Scientist: The target is a putative flavohemoglobin from Dinoroseobacter: MTQDEITLIQRSFSRIFAQKARFGALFYERFFALNPEARAMFQTSITRQSEMLIEALALVVRGMRTDGALPPKALQMAARHGRYGVTPDHYAQMGEALMDTLAEVLGDAFDTETREAWQRAYGRLSEIMIAAAAEPAPDAMAANRNTS

The starting antibody Fv is: VH: QVQLQQSDAELVKPGASVKISCKASGYTFTFAITHWAKQKPEQGLEWIGYIIPYSGSAKYNEKFKGKATLTADKSSSTAYMQLNSLTSEDSAVYFCKRSSQDHWGQGTTLTVSS VL: DIQMTQSPASLSVSVGETVTITCRASENINGFLAWYQQKQGKSPQLLVYAASNLADGVPSRFSGSGSGTQYSLKINSLQSEDFGSYYCQHRGSEIKTFGGGTRLEIK

Here is the predicted structure of the unmutated complex.
């Protein structure tokens, strides 16, 4: 990720944060429309899930680096999702829901460069989370790098 | 609306290769996993594998490793399946499917005949 | 790998009858099971997801049930449009496994 791409994401995230309740509701509506079965995996209200989503996004966005390293809390989240049966299909569906929700909430501000920056960031995140979920020993939970 | 348009039926000789396409529209293709399935005449469905267009990563049913190769072209929103070293056992209808429910391609009939 | 055993392989029945199709998994699949209907020459269409939830537009004469390793699709008061093939599918992992299918024919 370039510093310019990180800046685009951070700037657009500020606009999302101003609308966090709306963003969260739209995201989960879209995600569950893509995969209604996934609803059974969530034990909390949509309001609480939306708060957790925004907190997770803020964590990832604030911790973005040009080398692609993730904060330890993001790695803990990945290990937890693996234990709850989150699959590559779920990460793909979440990514699709995220991009569609960004497009609706940001409108014209979600231009080609901003879309590409978000796509690249989410693609990287999802690769790391899928790899962490596949490991039998969660090195990510121990705050170690997860791959050799 | 969501649509997956597959390439036309193929008639090929044993030992050849074929590449079946699946063009997606109406959704964000880059993050949507595309699955593939095989159905021989008068038989059931068999899952082949999937492709993640963003990374190019694929996962295969062990039965199809070496037989099938899954790829994707993000710029054209098209997933591809190449089948190699064709035999009569590869004669089937092949479907692509969006990872989300309800969205299947129309199927591509492959006939392998001498 | 999880094996899905679907039965019966075929049924001959009359319009108005009630039928049940079963699907058994080799291990617990935690309700992550779908049912599809396929008409001849067409792609599969989703009927049921998560064992018991009807997909949009599916008539209420269809119902799914089960848990653990044993699942069923029931069709009450069969209509002429219900003839065709039916498949179960395990969807709870990245490996997607279909049952062998059931062909429902007019008696």
């Amino acid at each position: 990720m370039t510093q310019d791409e990180i800046t685009l994401i951070q700037r657009s995230f500020s606009r999302i944060f101003a609308q966090k309740a709306r963003f969260g509701a739209l995201f989960y509506e879209r995600f569950f429309a893509l995969n209604p079965e996934a609803r059974a995996m969530f034990q909390t209200s949509i309001t609480r899930q939306s708060e957790m989503l925004i907190e997770a996004l803020a964590l990832v966005v604030r911790g973005m680096r040009t080398d692609g390293a993730l904060p330890p809390k993001a790695l803990q989240m990945a290990a937890r999702h693996g234990r709850y049966g989150v699959t590559p299909d779920h990460y793909a569906q979440m990514g699709e829901a995220l991009m569609d929700t960004l497009a609706e909430v940001l409108g014209d501000a979600f231009d080609t460069e901003t879309r590409e920056a978000w796509q690249r960031a989410y693609g990287r995140l999802s690769e790391i989370m899928i790899a962490a979920a596949a490991e039998p020993a969660p090195d990510a939970m121990a705050a170690n790098r997860n791959t050799s | 609306q969501v649509q997956l348009q597959q390439s036309d039926a193929e008639l090929v000789k044993p030992g050849a290769s074929v590449k079946i396409s699946c063009k997606a529209s109406g959704y964000t293709f880059t993050f949507a996993i595309t699955h593939w399935a095989k159905q021989k005449p008068e038989q059931g469905l068999e899952w082949i594998g999937y492709i993640i267009p963003y990374s190019g990563s694929a996962k295969y049913n062990e039965k199809f490793k070496g037989k099938a190769t899954l790829t994707a072209d993000k710029s054209s929103s098209t997933a591809y399946m190449q089948l190699n070293s064709l035999t009569s056992e590869d004669s089937a209808v092949y479907f692509c499917k969006r990872s989300s429910q309800d969205h299947w391609g129309q199927g591509t009939t492959l006939t392998v005949s001498s | 790998d999880i094996q899905m055993t679907q039965s019966p392989a075929s049924l001959s029945v009359s319009v108005g009858e009630t039928v049940t199709i079963t699907c058994r998994a080799s291990e617990n699949i935690n309700g992550f099971l779908a049912w599809y209907q396929q008409k001849q020459g067409k792609s599969p269409q989703l009927l049921v997801y998560a064992a018991s939830n009807l997909a949009d537009g599916v008539p209420s004469r269809f119902s799914g049930s089960g848990s653990g390793t044993q699942y069923s699709l029931k069709i009450n008061s069969l209509q002429s449009e219900d003839f065709g093939s039916y498949y179960c599918q395990h969807r709870g992992s990245e490996i997607k496994t279909f049952g062998g299918g059931t062909r429902l024919e007019i008696k």

Where does it sit?

Colleague: On a mostly helical surface, where acidic E37, D89, E96 and E127 lie among nonpolar residues such as L34, P88 and M99. All structures and outcomes here are predictions, not measurements. H: and L: mark the antibody's heavy and light chains, target residues have no prefix, and numbering is sequential along each chain.

Scientist: The first mutant combines H:F31Q and H:I33K. H:F31 rests against M99, Q119, Y122 and G123, and H:I33 against P88 and A92. Does it outperform the start?

Colleague: No, it is predicted to underperform badly, with no reliable placement. Both swaps put polar groups into nonpolar contacts, though either could be responsible.

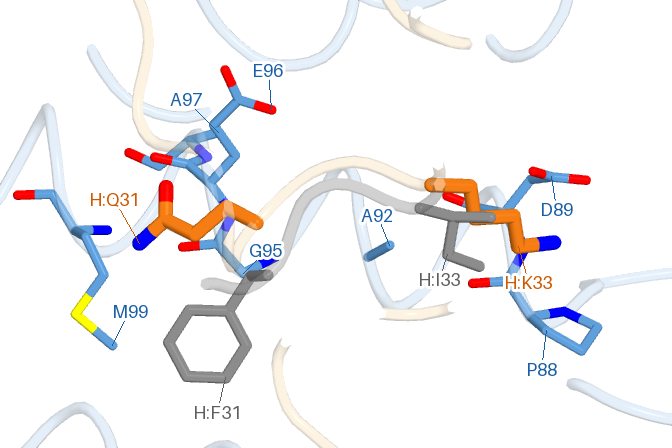
H:F31Q and H:I33K overlaid on the earlier pose near P88, A92 and M99, with old side chains gray, new ones orange and target residues blue. In every panel, a dashed line is a polar contact in that particular model; a bond that most other predictions lack is treated as absent in the text.

Scientist: How does H:F31Q alone bind, replacing that ring beside M99 and Y122?

Colleague: Far more weakly in the prediction, again without a dependable pose. Glutamine probably cannot replace the ring's broad hydrophobic surface.

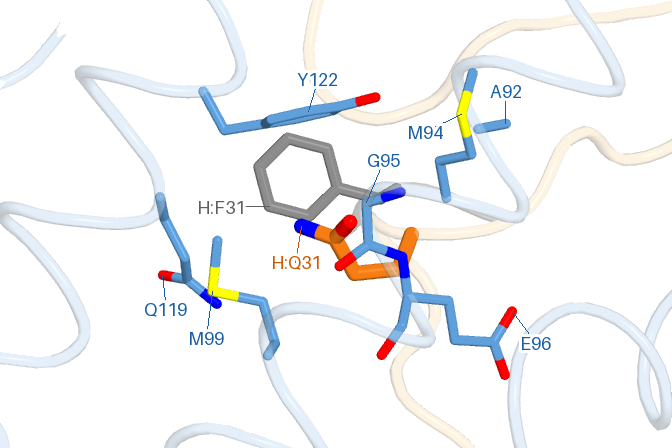
H:F31Q overlaid on the earlier pose near M99, Q119 and Y122.

Scientist: L:E94 lies against P88. True or false: L:E94Q changes binding very little.

Colleague: False; predicted binding deteriorates sharply, and the placement becomes uncertain. The proline contact doesn't explain why losing a charge costs so much.

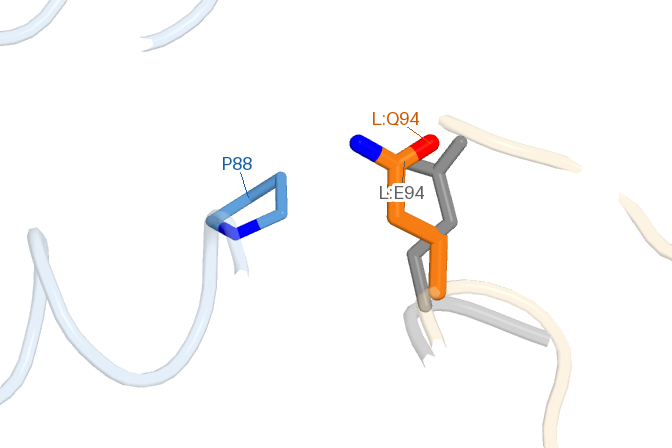
L:E94Q overlaid on the earlier pose beside P88.

Scientist: H:Q101 hydrogen-bonds to E37. Is H:Q101D better, worse or equivalent?

Colleague: A much worse binder, as modelled, with no convincing pose. Aspartate likely replaces a hydrogen-bond donor with a charge that repels E37.

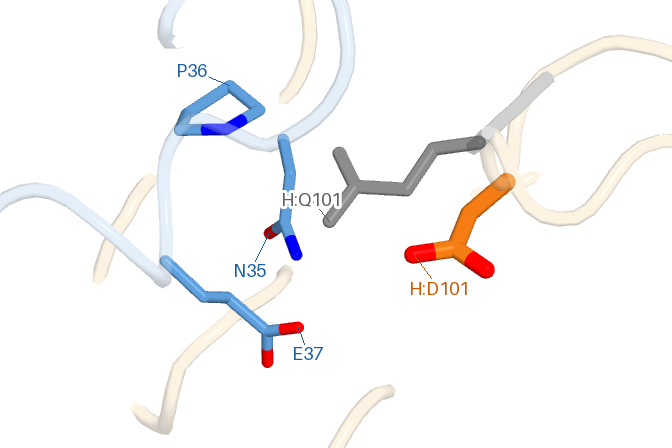
H:Q101D overlaid on the earlier pose near N35, P36 and E37.

Scientist: H:S55 touches E127. Does H:S55K weaken the interaction?

Colleague: Yes, greatly, the prediction says, and no trustworthy pose emerges. Lysine would seem to suit a glutamate, so the cause is unclear.

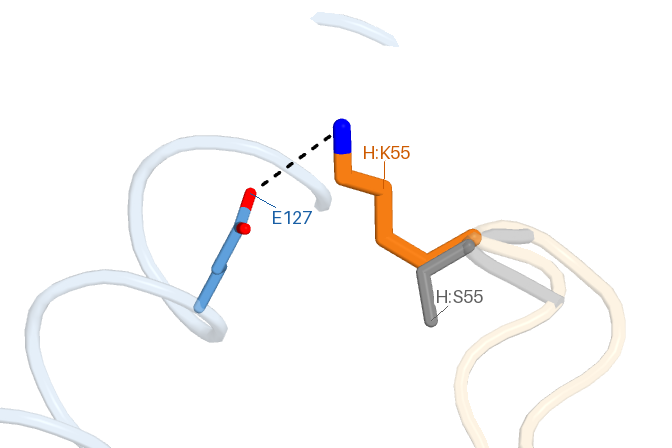
H:S55K beside E127.

Scientist: L:A50 touches E37 and hydrogen-bonds to it through the backbone. Does L:A50Y outperform the start?

Colleague: Yes, it is predicted to. Tyrosine lies against both E37 and A40, and H:Q101 gains contact with L34. The ring probably covers surface that alanine cannot reach. This mutant becomes the parent sequence.

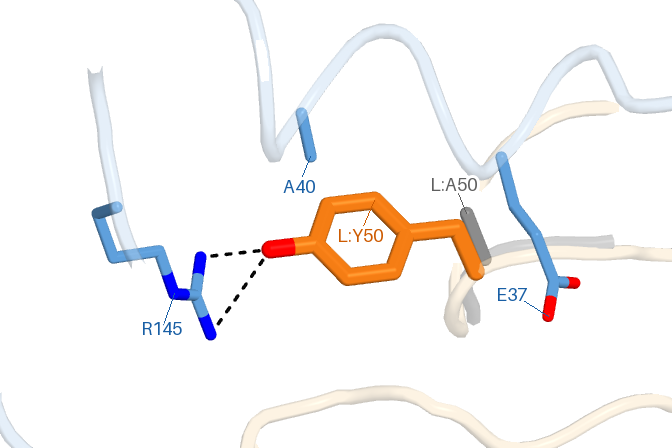
L:A50Y with E37, A40 and R145.

Scientist: Back to H:S55, still against E127. How does H:S55I compare with the parent sequence?

Colleague: It is expected to bind about equally, so serine stays. Isoleucine keeps the E127 contact. H:T28 and H:F31 reach E96 and H:I33 reaches D89, while H:S100 loses a hydrogen bond to E96, so the changes may cancel.

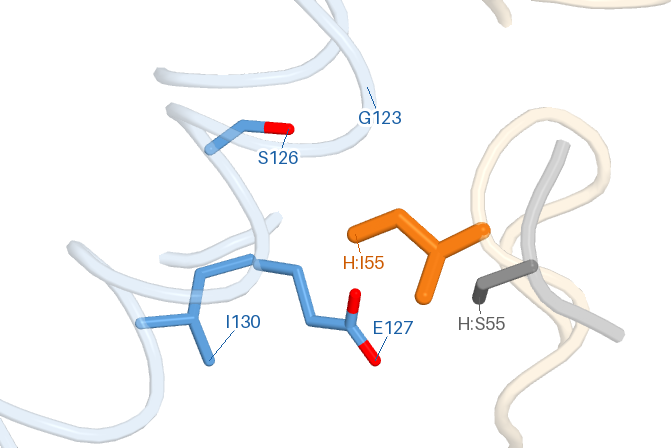
H:S55I near S126, E127 and I130.

Scientist: Besides that bond to E96, H:S100 touches L34. True or false: H:S100G makes little difference.

Colleague: False; computed binding deteriorates. Glycine only grazes L34, P36 and Q93. Having no side chain may leave a gap or make the loop too flexible.

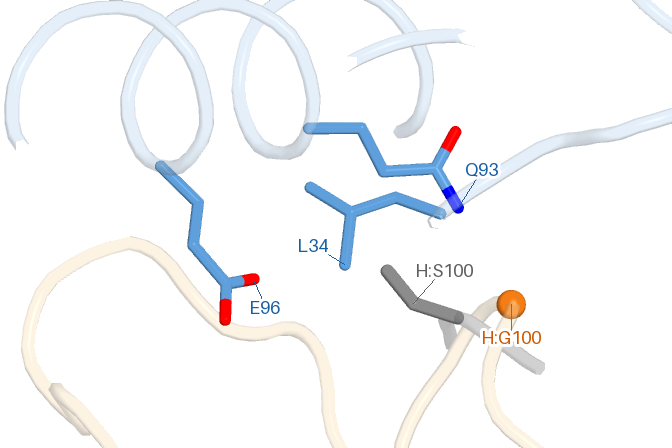
H:S100G with L34, Q93 and E96.

Scientist: H:Y50 sits against P88. How would you rate H:Y50W?

Colleague: A far worse binder, by prediction. Tryptophan only brushes D89. H:I33 moves from P88 to D89, and the hydrogen bonds from H:H35 to D89 and H:S100 to E96 disappear. The larger ring seems to unsettle its neighbours.

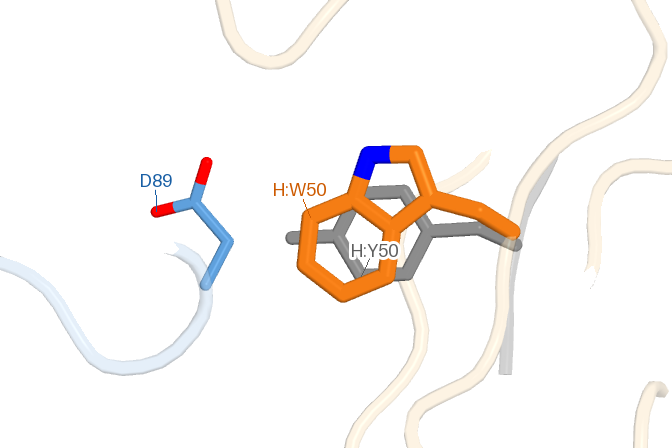
H:Y50W near D89, with the earlier binder overlaid on the new pose.

Scientist: H:Y54 contacts G123 and E127 and hydrogen-bonds to S126, while L:R91 forms a salt bridge with E37. Does combining H:Y54D and L:R91Y weaken the interaction?

Colleague: Yes, the predicted loss is large, with no credible placement. An acid near E127 and the removal of E37's charge partner are both plausible causes.

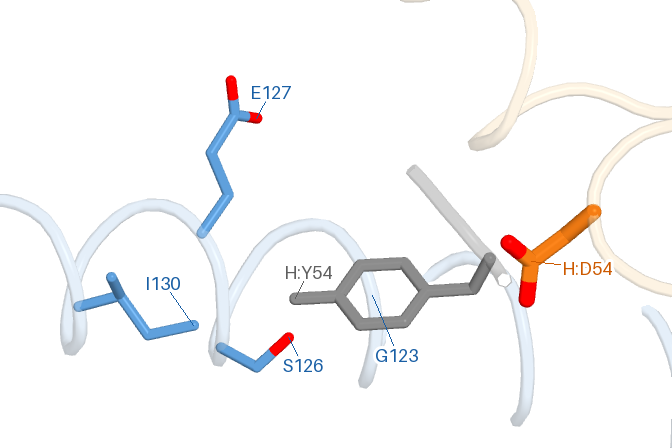
H:Y54D among G123, S126, E127 and I130.

Scientist: Does L:R91Y alone, at that E37 salt bridge, outperform the parent sequence?

Colleague: No, it falls far short in the prediction. Tyrosine still touches E37 but cannot pair charges. The pose shifts, H:S100 loses L34 and E96, and H:Q101 loses a hydrogen bond to A33's backbone. The salt bridge probably anchors this side.

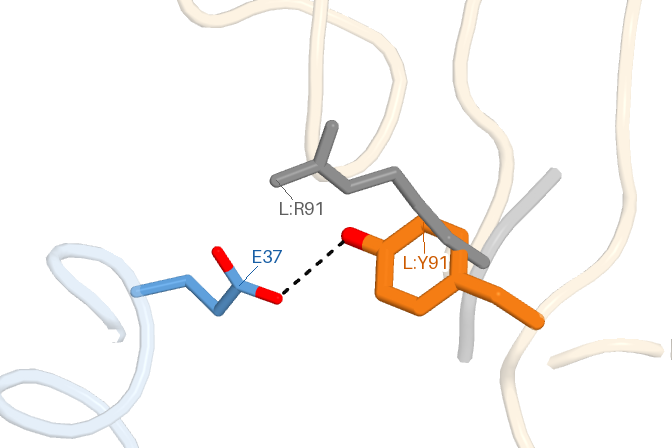
L:R91Y beside E37.

Scientist: H:R98 forms a salt bridge with E96. What does H:R98E do to binding?

Colleague: The mutant is expected to bind much more weakly, and has no reliable pose. Reversing the charge presumably turns attraction into repulsion.

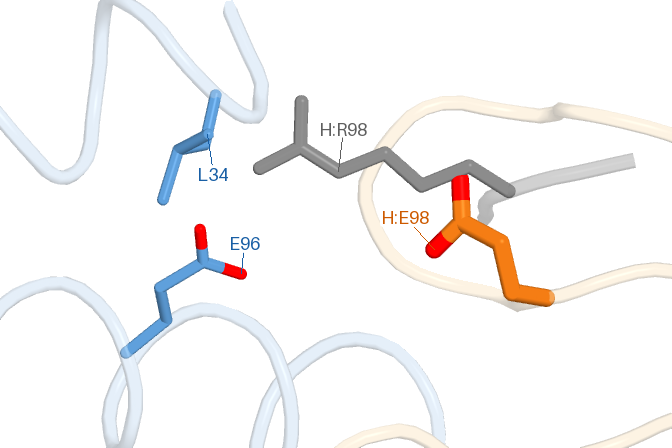
H:R98E with L34 and E96.

Scientist: Now H:S55K with L:A50Y present, again where serine touches E127. True or false: binding changes very little.

Colleague: False; modelled binding deteriorates severely. Lysine does form a salt bridge with E127, but H:S100 loses L34 and E96, and H:Q101 loses A33. Since isoleucine is tolerated, lysine's length or charge may disturb the wider fit.

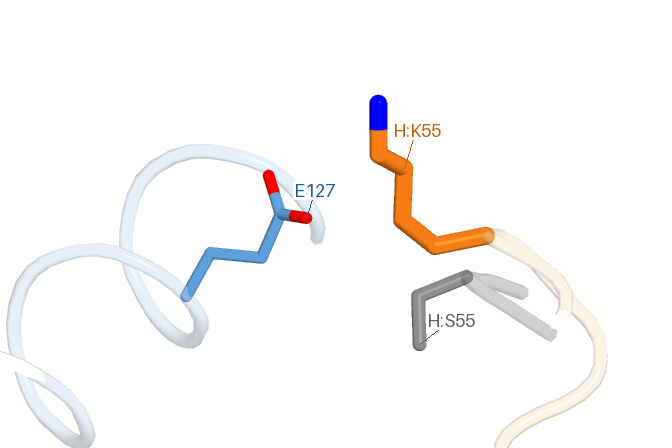
H:S55K next to E127.

Scientist: H:H35 hydrogen-bonds to D89, and L:F32 only skims E37 and M41. Is H:H35N with L:F32R better, worse or equivalent?

Colleague: Much worse, as predicted, with no dependable placement. Asparagine may fall short of D89, or arginine may fit poorly beside M41; the effects can't be separated.

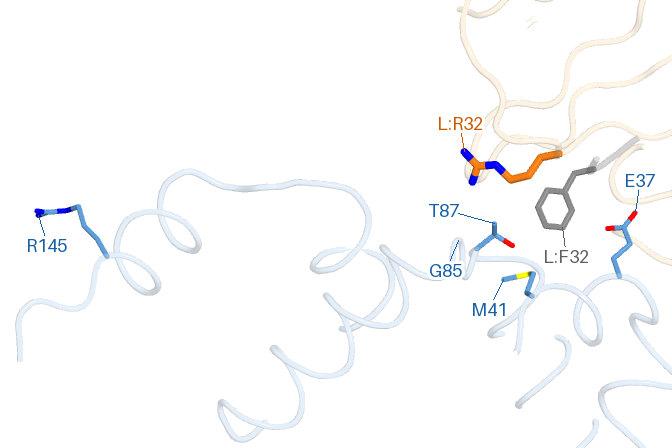
L:F32R near E37, M41 and T87.

Scientist: H:I52 makes only glancing contact with I130. Does H:I52Y weaken the interaction?

Colleague: No, the predicted interaction tightens. Tyrosine nestles against A92, S126 and I130 and hydrogen-bonds to S126, apparently filling unused space while satisfying a polar group. It joins L:A50Y in the parent sequence.

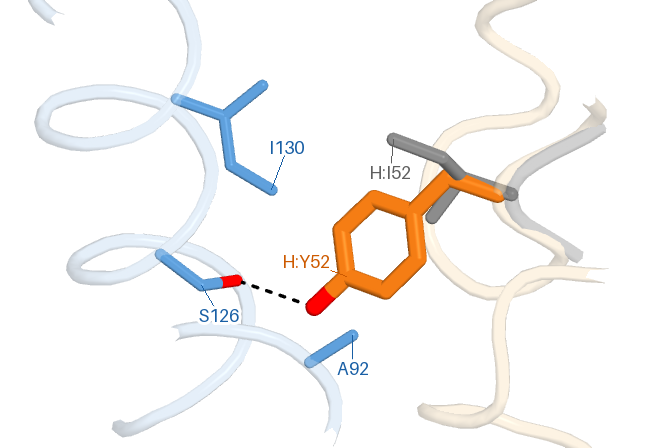
H:I52Y with A92, S126 and I130.

Scientist: Next, H:Y52K replaces that tyrosine, together with H:Y54F. H:Y54 now touches G123 and E127 and hydrogen-bonds to R120's backbone. Does this mutant outperform the parent sequence?

Colleague: No, it is computed to be far weaker. The pose shifts: lysine hardly reaches E127, and phenylalanine moves to E116, Q119 and R120. H:F31 trades G95, Y122 and G123 for E96 and D100. Losing either tyrosine's hydrogen bond, or the ring at H:52, could let the binder slide.

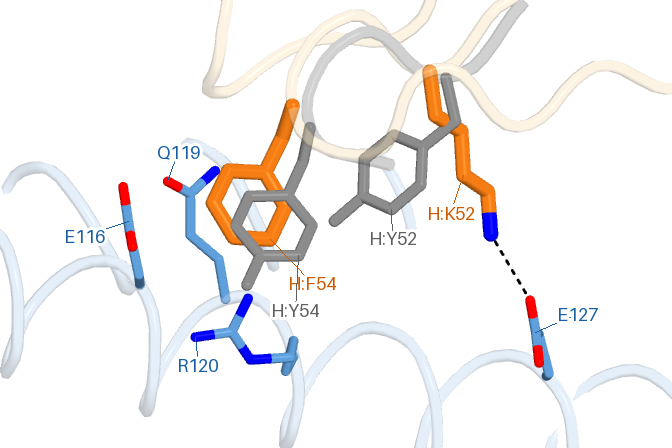
H:Y52K and H:Y54F near E116, Q119, R120 and E127, with the earlier binder overlaid on the new pose.

Scientist: H:T28 only grazes E96, D100 and Q119, while H:S100 touches L34 and hydrogen-bonds to E96. How does H:T28N with H:S100M bind?

Colleague: More tightly than the parent sequence, in the prediction, so both are kept. Asparagine settles against E96, and methionine against D89. H:I33 moves from A92 to D89, and H:Q101 gains a hydrogen bond to L34's backbone. Closer packing may outweigh serine's lost bond, but neither swap can be credited alone.

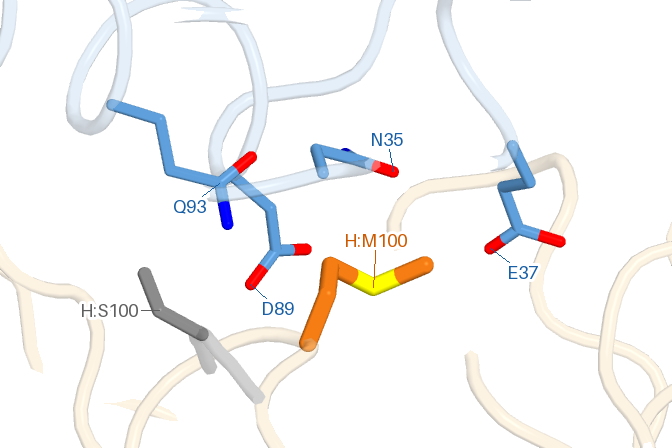
H:S100M near E37, D89 and Q93, with the earlier binder overlaid on the new pose.

Scientist: Which design is best overall?

Colleague: That one, carrying L:A50Y, H:I52Y, H:T28N and H:S100M. It is predicted to bind far better than the start, with a confidently modelled interface. Its sequence is: VH: QVQLQQSDAELVKPGASVKISCKASGYNFTFAITHWAKQKPEQGLEWIGYIYPYSGSAKYNEKFKGKATLTADKSSSTAYMQLNSLTSEDSAVYFCKRSMQDHWGQGTTLTVSS VL: DIQMTQSPASLSVSVGETVTITCRASENINGFLAWYQQKQGKSPQLLVYYASNLADGVPSRFSGSGSGTQYSLKINSLQSEDFGSYYCQHRGSEIKTFGGGTRLEIK

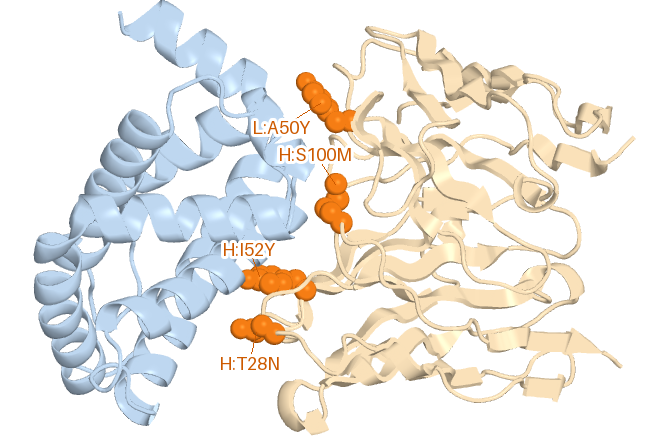
The final complex, target pale blue and binder pale orange, with side chains that differ from the start as orange spheres.

Scientist: So what does this target want from a binder?

Colleague: The predictions favor positive partners for its acids: L:R91 at E37 and H:R98 at E96. D89 pairs with L:K96, which is never varied, and hydrogen-bonds to H:H35.

They also favor aromatic rings on the helical surface: H:F31 against M99 and Y122, H:Y50 on P88, H:Y52 between A92, S126 and I130, and L:Y50 over E37 and A40. H:Y54 adds hydrogen bonds to the backbone of R120 and R124. Keep a neutral hydrogen bonder at H:101 and glutamate at L:94; asparagine at H:28 and methionine at H:100 are favored as a pair.

Avoid acids at H:98 and H:101, glutamine at H:31, tryptophan at H:50, glycine at H:100 and lysine at H:55. The predicted gains come mostly where a side chain makes little contact and a larger one can reach more of the target while the existing salt bridges stay intact.